The target is tubulin-specific chaperone A.

Target sequence: MHDISQNIESDGKTASILRNKLNAAADKVIRLDLQMSLYRNEERKASQHLESLRRNDAEAPNIEEAENNWFNAGQMLPSAQSRLATAVNELRLLLKKAVEYLPSDDDAMQHAVKASNAVDL

Starting minibinder sequence: MSERAEAIRELARELDPNVDKEELREFVEQIVEVAKEKASRYGPPEVIEAVLDLIPSPKAKKVLRRFLKELS

This is the structural model for those sequences.
Amino acid sequence: MHDISQNIESDGKTASILRNKLNAAADKVIRLDLQMSLYRNEERKASQHLESLRRNDAEAPNIEEAENNWFNAGQMLPSAQSRLATAVNELRLLLKKAVEYLPSDDDAMQHAVKASNAVDL
Amino acid sequence: MSERAEAIRELARELDPNVDKEELREFVEQIVEVAKEKASRYGPPEVIEAVLDLIPSPKAKKVLRRFLKELS
């Protein structure tokens, strides 16, 4: 009886810790996915502005400024993508462990599964 | 004076008082559009908090939350 009770209590503490870790990891993925989308939008806007200036034969200093803005916007993308991919991988590893302690209908499990699928879409 | 325009001016004071207000409005609109797209995947409360986590100022967070209410 005591061994069963200790195992149930230990599993409950582990499940609670894993719920907290899942929520934090999923929130990080969501934040980085949002950041990645915002950086992509800024790069796209800079590219479209540059293309418009070139099409309209804008003055050279204006074209150079637009080229610099586009380059600077693009520089943010590789690091943002790498951070997002790392966060998704960490979340997926945590999910593999969590299936042993949490049911599939647990709110933290469902939240984490949704976040783990973000990158593949 | 519209409530949205006043919120943009308040947000500018918290982030950069010299910012072009039209640029800030466009940026906020982009944030809202991205948030709507992600809310169908992650859920509105989680997306709202993730957007606010990108903002360093507590006062700016409060203003931006007004723009995000439509997600709920």

All structures and binding outcomes described here were predicted by computer, and none was measured.

## Candidate 1: R41Q and V47F

With R41Q in helix 2 and V47F in helix 3, the design was a much poorer predicted binder than the starting sequence, which served as the reference. Binder Arg41 had rested against target Ala118 and hydrogen-bonded to its backbone, while Val47 had grazed target Leu34. The mutant could not be placed reliably on the target, and the effects of the two mutations could not be separated.

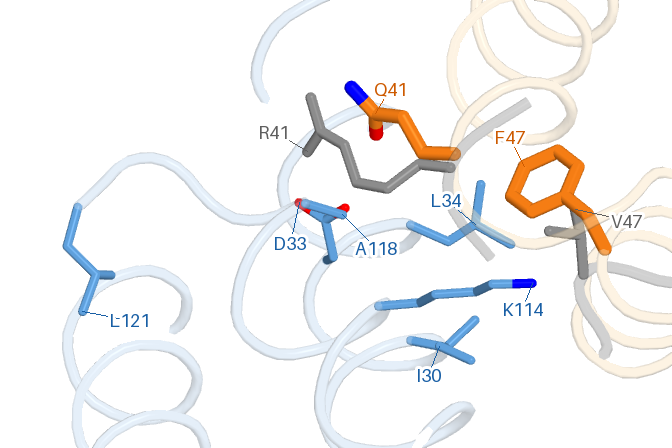
R41Q and V47F near target Leu34 and Ala118, with old side chains in gray, new ones in orange and target residues in blue. Here and below, any dashes link polar atoms that lie close in one sampled model; a bond that most other predictions lack is treated as absent in the text.

## Candidate 2: V47A and L54Y

The helix 3 mutations V47A and L54Y were expected to give a much weaker binder. In the reference, Val47 lay at the edge of target Leu34 and Leu54 leaned on target Arg31. No dependable complex emerged for the candidate. Either the loss of bulk at 47 or the large ring at 54 could have spoiled the fit.

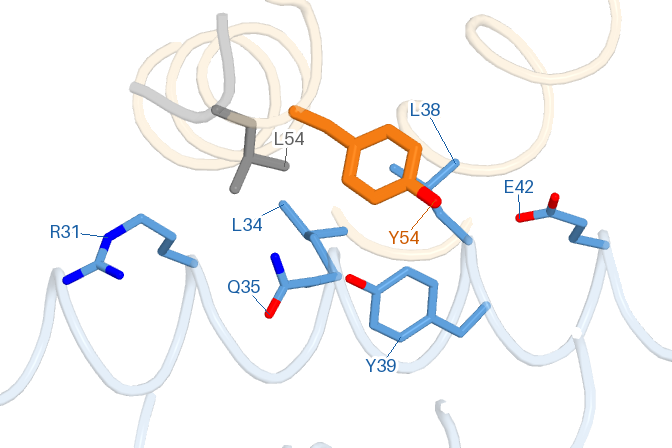
L54Y among target Arg31, Leu34, Gln35 and Leu38.

## Candidate 3: Y42L

On its own, Y42L in helix 2 made a far poorer predicted binder. Binder Tyr42 had nestled among target Ile30, Lys114, Ala115 and Ala118 and formed a hydrogen bond with target Asp33. With leucine, the binding arrangement became uncertain. Leucine has neither a flat ring nor a polar group, so this site probably needed one or both.

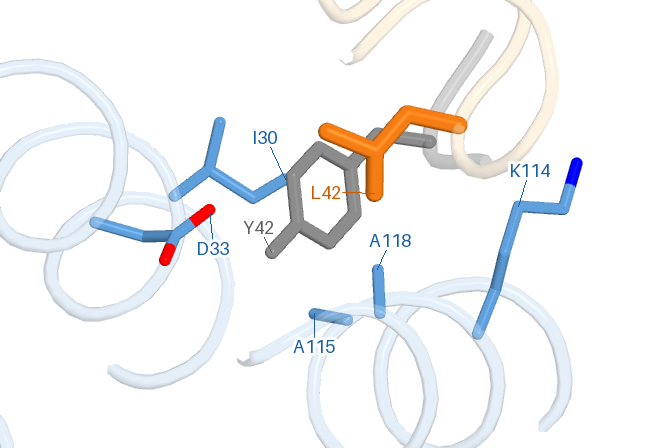
Y42L surrounded by target Ile30, Asp33, Lys114, Ala115 and Ala118.

## Candidate 4: D53T

D53T in helix 3 left predicted binding about the same, and the reference was retained. Binder Asp53 had only brushed target Arg31, whereas threonine settled against it. The closer contact brought no evident benefit, perhaps because it came at the cost of a negative charge near the arginine.

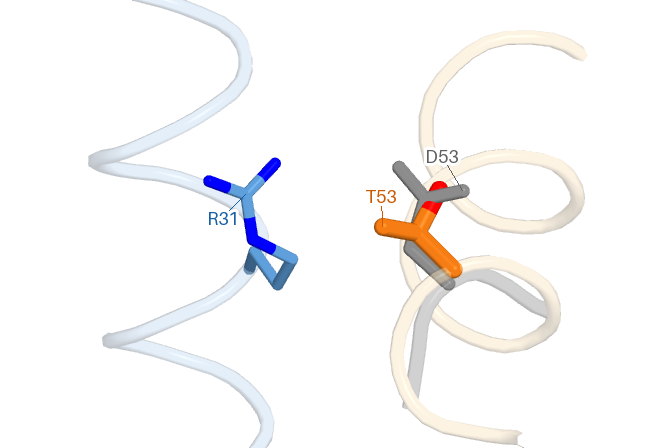
D53T beside target Arg31.

## Candidate 5: V47A and A50K

Combining V47A with A50K in helix 3 produced a much poorer predicted binder. Binder Ala50 had sat against target Ile30, with Val47 lightly touching target Leu34, and the mutant had no trustworthy placement. A long, charged lysine plausibly fitted badly where a methyl group had met a hydrophobic surface. However, V47A was also present in candidate 2 and could have contributed to both losses.

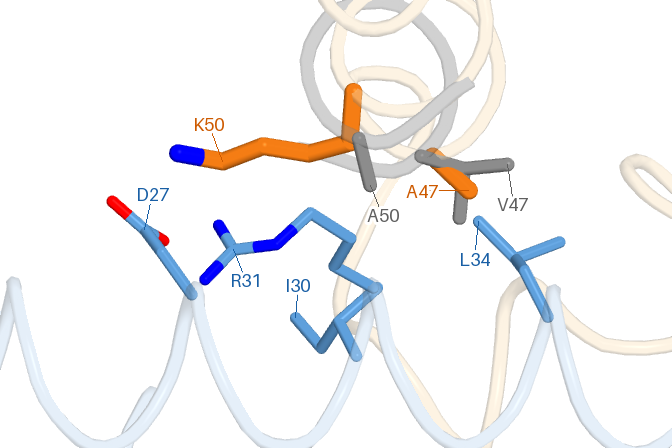
A50K and V47A laid onto the reference pose, near target Asp27, Ile30, Arg31 and Leu34.

## Candidate 6: Q30R and V51F

The candidate carrying Q30R in helix 2 and V51F in helix 3 was expected to be a weaker binder. Binder Gln30 had skimmed target Leu38, Asn41, Glu42 and Lys45, while arginine lay against Lys45. Phe51 kept valine's contact with target Leu34 and also reached Leu38.

Elsewhere, binder Glu33 gained a salt bridge to target Arg44, but binder Lys38, Tyr42 and Glu46 lost their packing against target Asp33, Lys114 and His111, respectively. The larger ring may have shifted the helices, or arginine may have been unfavorable beside another positive charge.

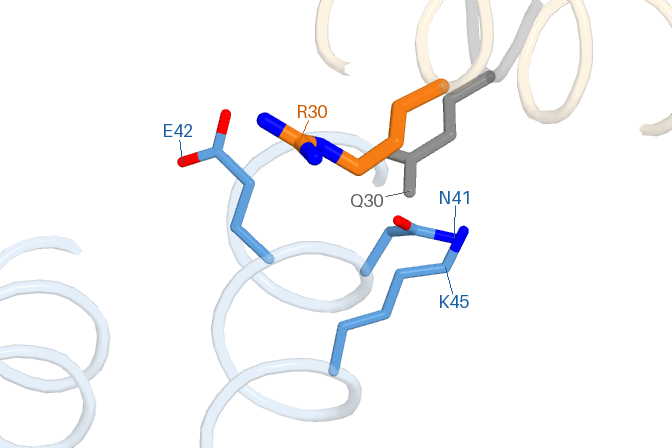
Q30R near target Asn41, Glu42 and Lys45.

## Candidate 7: K38E and L54I

K38E in helix 2, together with L54I in helix 3, gave a far poorer predicted binder. Binder Lys38 had lain along target Asp33 and Leu34, forming a salt bridge to Asp33 and a hydrogen bond to Ser37, while Leu54 had met target Arg31. The new contacts could not be modelled reliably. Charge reversal was the likelier cause, since glutamate would repel the aspartate that lysine had attracted, although it was not tested alone.

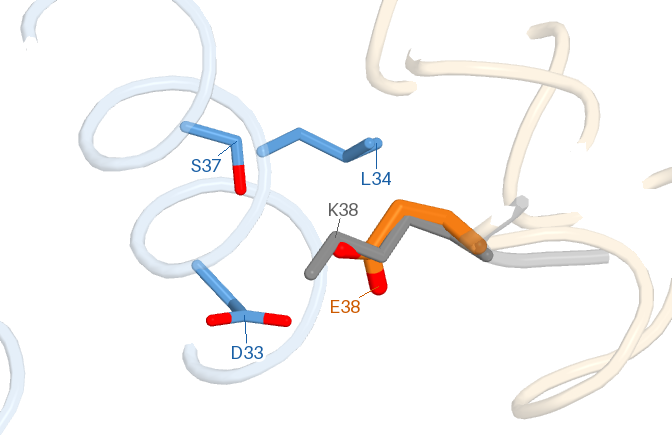
K38E facing target Asp33, Leu34 and Ser37.

## Candidate 8: Y42L and V51Y

When Y42L was paired with V51Y in helix 3, the result was expected to be a much weaker binder. In the reference, Tyr42 hydrogen-bonded to target Asp33 and Val51 pressed against target Leu34. The candidate yielded no credible complex. Because Y42L alone had been enough to cause such a loss, little could be learned about tyrosine at 51.

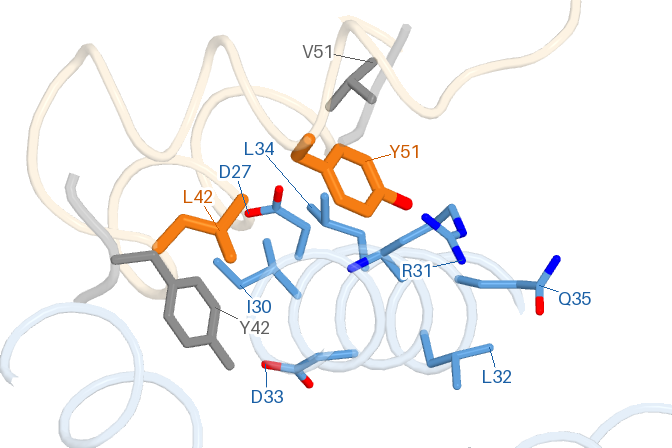
Y42L and V51Y superimposed on the reference pose, with target Ile30, Arg31, Asp33 and Leu34.

## Candidate 9: E26D

With E26D in helix 2, the design was neither a better nor a poorer predicted binder, so the starting sequence remained the reference. Glutamate and aspartate both made only glancing contact with target Lys45. Shortening the side chain presumably mattered little because the contact was loose and the charge was preserved.

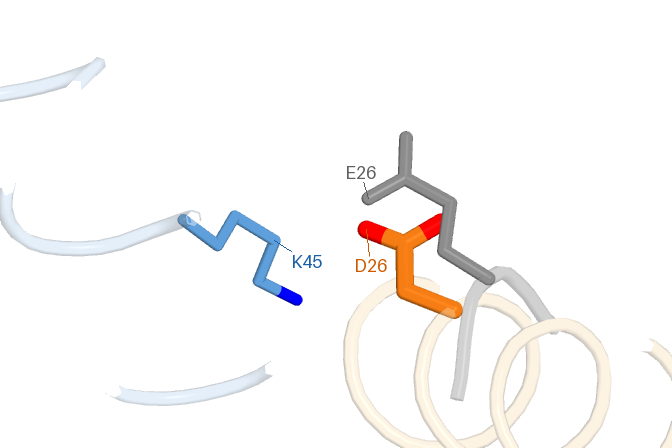
E26D next to target Lys45.

## Candidate 10: R41V

R41V in helix 2 made a better predicted binder, which became the reference. Valine stayed against target Ala118 but gave up arginine's hydrogen bond to that residue's backbone. Packing was also lost between binder Ile31 and target Leu38, and between binder Tyr42 and target Lys114.

These contacts did not explain the gain. One possibility is that a compact hydrophobic side chain covered Ala118 at less cost than a long, flexible, charged one.

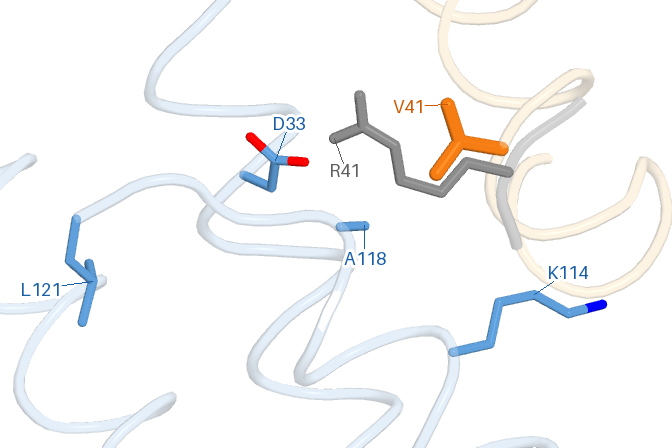
R41V near target Asp33, Lys114, Ala118 and Leu121.

## Candidate 11: V34A and E46D

Adding V34A in helix 2 and E46D in helix 3 made no appreciable difference to predicted binding, and neither was kept. Binder Val34 had touched target Ser37 and Leu38, whereas alanine reached only Leu38. Asp46 preserved glutamate's contact with target His111, and binder Val47 drew away from target Leu34. Both shorter side chains kept their chemical character, which may explain the tolerance.

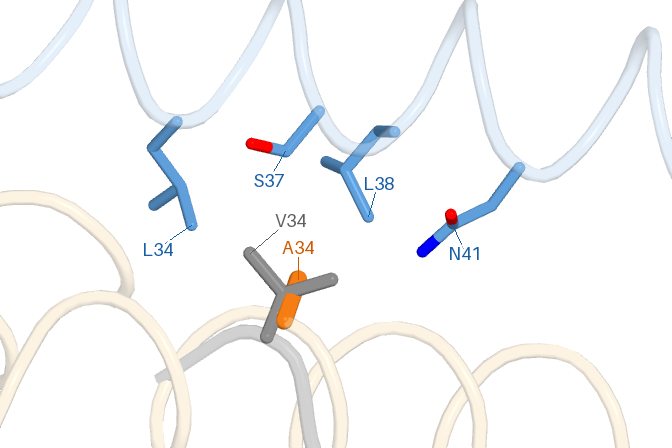
V34A opposite target Leu34, Ser37, Leu38 and Asn41.

## Candidate 12: V41G and Y42L

The neighboring helix 2 mutations V41G and Y42L yielded a much poorer predicted binder. Binder Val41 had covered target Ala118, and Tyr42 had contacted target Ile30, Ala115 and Ala118 while hydrogen-bonding to Asp33. As with the earlier Leu42 candidates, no reliable binding arrangement was found. Glycine might also have loosened the helix, but the loss of tyrosine could account for the result.

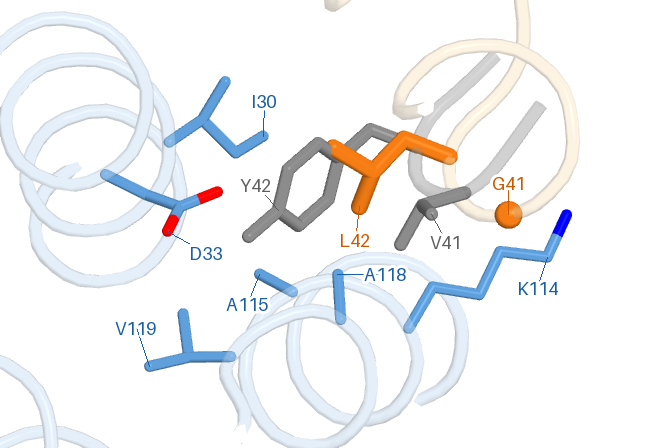
Y42L and V41G with target Ile30, Asp33, Ala115 and Ala118.

## Candidate 13: V34N

The single helix 2 mutation V34N was expected to make a much weaker binder. Asparagine retained valine's contact with target Leu38 but lost the one with Ser37, and binder Asp53 replaced Leu54 against target Arg31. Alanine had also lost the Ser37 contact without evident harm, so polarity was the more likely problem. An amide beside a leucine can be shielded from water without gaining hydrogen bonds in return.

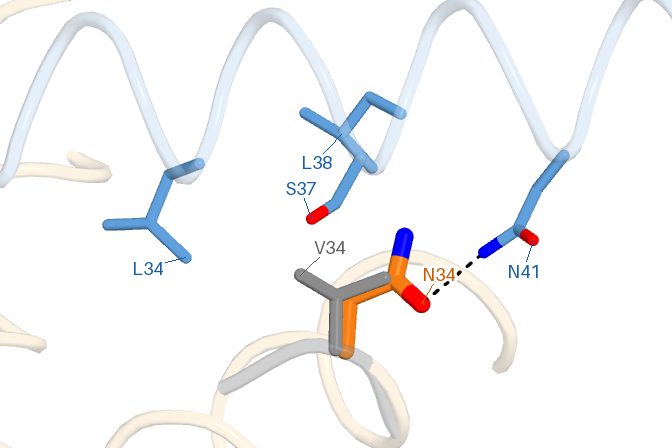
V34N facing target Leu34, Ser37, Leu38 and Asn41.

## Candidate 14: D53Q and L54I

With D53Q and L54I in helix 3, predicted binding was on a par with the reference, which stayed in place. Gln53 turned a marginal contact with target Arg31 into a hydrogen bond. Ile54 kept leucine's contact with Arg31 and added target Gln35. The extra contacts brought no clear advantage, but the tolerance of isoleucine further implicated K38E in candidate 7.

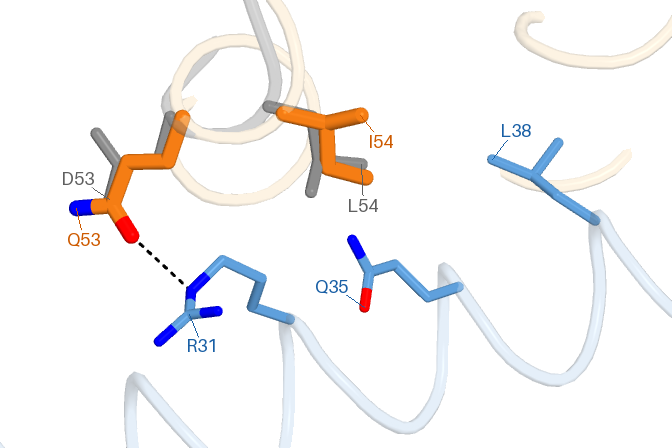
L54I and D53Q beside target Arg31, Gln35 and Leu38.

## Candidate 15: V34M

V34M in helix 2 resulted in a poorer predicted binder. Methionine reached target Leu34 as well as valine's partners, Ser37 and Leu38. Binder Gln30 gained a hydrogen bond to target Lys45, and binder Ile31 regained target Leu38. However, binder Lys38 and Val47 lost their packing against target Asp33 and Leu34, respectively. The longer side chain may have crowded a site better suited to a small one.

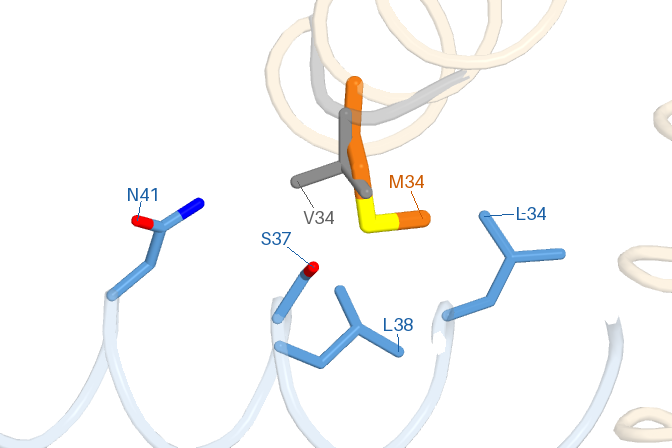
V34M among target Leu34, Ser37, Leu38 and Asn41.

## Candidate 16: E46R and D53E

The design with E46R and D53E in helix 3 was expected to be a stronger binder, and both mutations joined R41V in the reference. Arg46 kept glutamate's packing against target His111 and added a hydrogen bond to it. Glu53, like aspartate, scarcely reached target Arg31. Binder Val41 lost its contact with target Ala118, and Tyr42 sat less closely against target Asp33 while keeping its hydrogen bond. The bond to His111 was a plausible source of the gain, but neither mutation was tested alone.

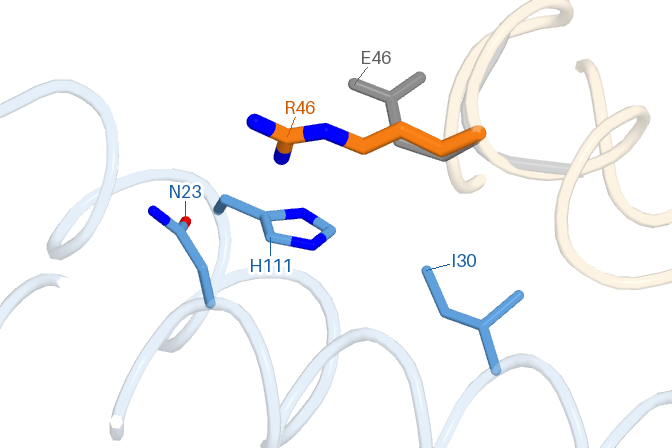
E46R near target Asn23, Ile30 and His111.

## Candidate 17: K38R and Y42H

K38R and Y42H in helix 2 gave a comparable predicted binder and were not carried forward. Arg38 preserved the salt bridge to target Asp33, although its packing moved from Asp33 and Leu34 to Ser37. His42 retained target Ile30 and the hydrogen bond to Asp33 but lost Ala115 and Ala118.

Binder Val34, Val41 and Glu53 gained contacts with target Asn41, Ala118 and Arg31, respectively, while binder Val47 and Leu54 lost theirs with Leu34 and Arg31. Histidine, unlike leucine, offers a ring that can hydrogen-bond, which probably let it stand in for tyrosine.

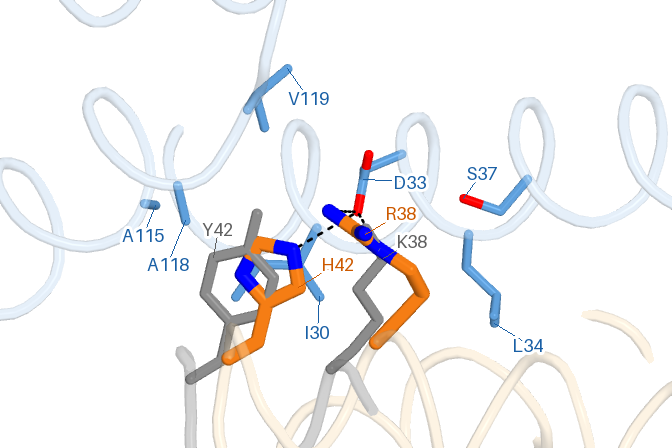
Y42H and K38R with target Ile30, Asp33, Ser37, Ala115 and Ala118.

## The final design

Candidate 16 was the best overall. Carrying R41V, E46R and D53E, it had a confidently modelled interface and was expected to be a much stronger binder than the starting design.

Final sequence: MSERAEAIRELARELDPNVDKEELREFVEQIVEVAKEKASVYGPPRVIEAVLELIPSPKAKKVLRRFLKELS

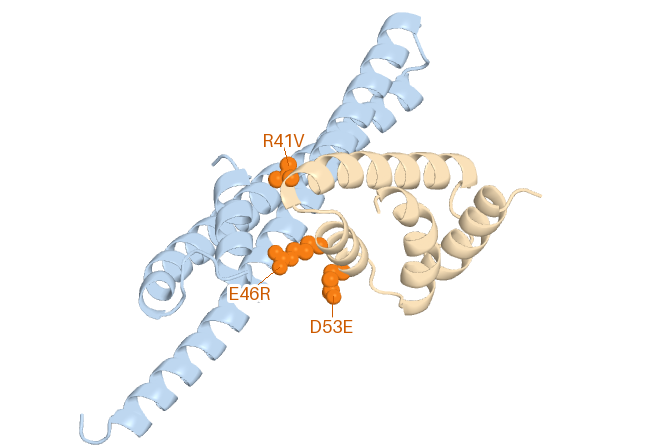
The whole final complex, with the target in pale blue, the binder in pale orange and the side chains changed by R41V, E46R and D53E as orange spheres.

## What the predictions favored

The predictions favored a binder whose helices 2 and 3 covered target Ile30, Arg31, Leu34 and Leu38 with nonpolar side chains, here Ile31, Val34, Val47, Ala50, Val51 and Leu54. Binder position 34 suited a small nonpolar residue. Target Asp33 appeared to need both a positive partner at binder position 38 and a hydrogen-bonding ring at 42, supplied by lysine and tyrosine or, about equally well, by arginine and histidine together.

Around this core, valine was preferred to arginine at binder position 41, and Arg46, bonded to target His111, was favored in combination with Glu53. The other changes at 53 were tolerated, as was aspartate in place of Glu26, which formed a salt bridge with target Lys45 in the final model.

The clearest things to avoid in the binder were leucine at 42 and a polar or long side chain at 34, and probably a negative charge at 38. Replacing Val47, or introducing arginine at 30, lysine at 50 or an aromatic ring at 51 or 54, also accompanied weaker predicted binding, although each was tested only alongside another mutation.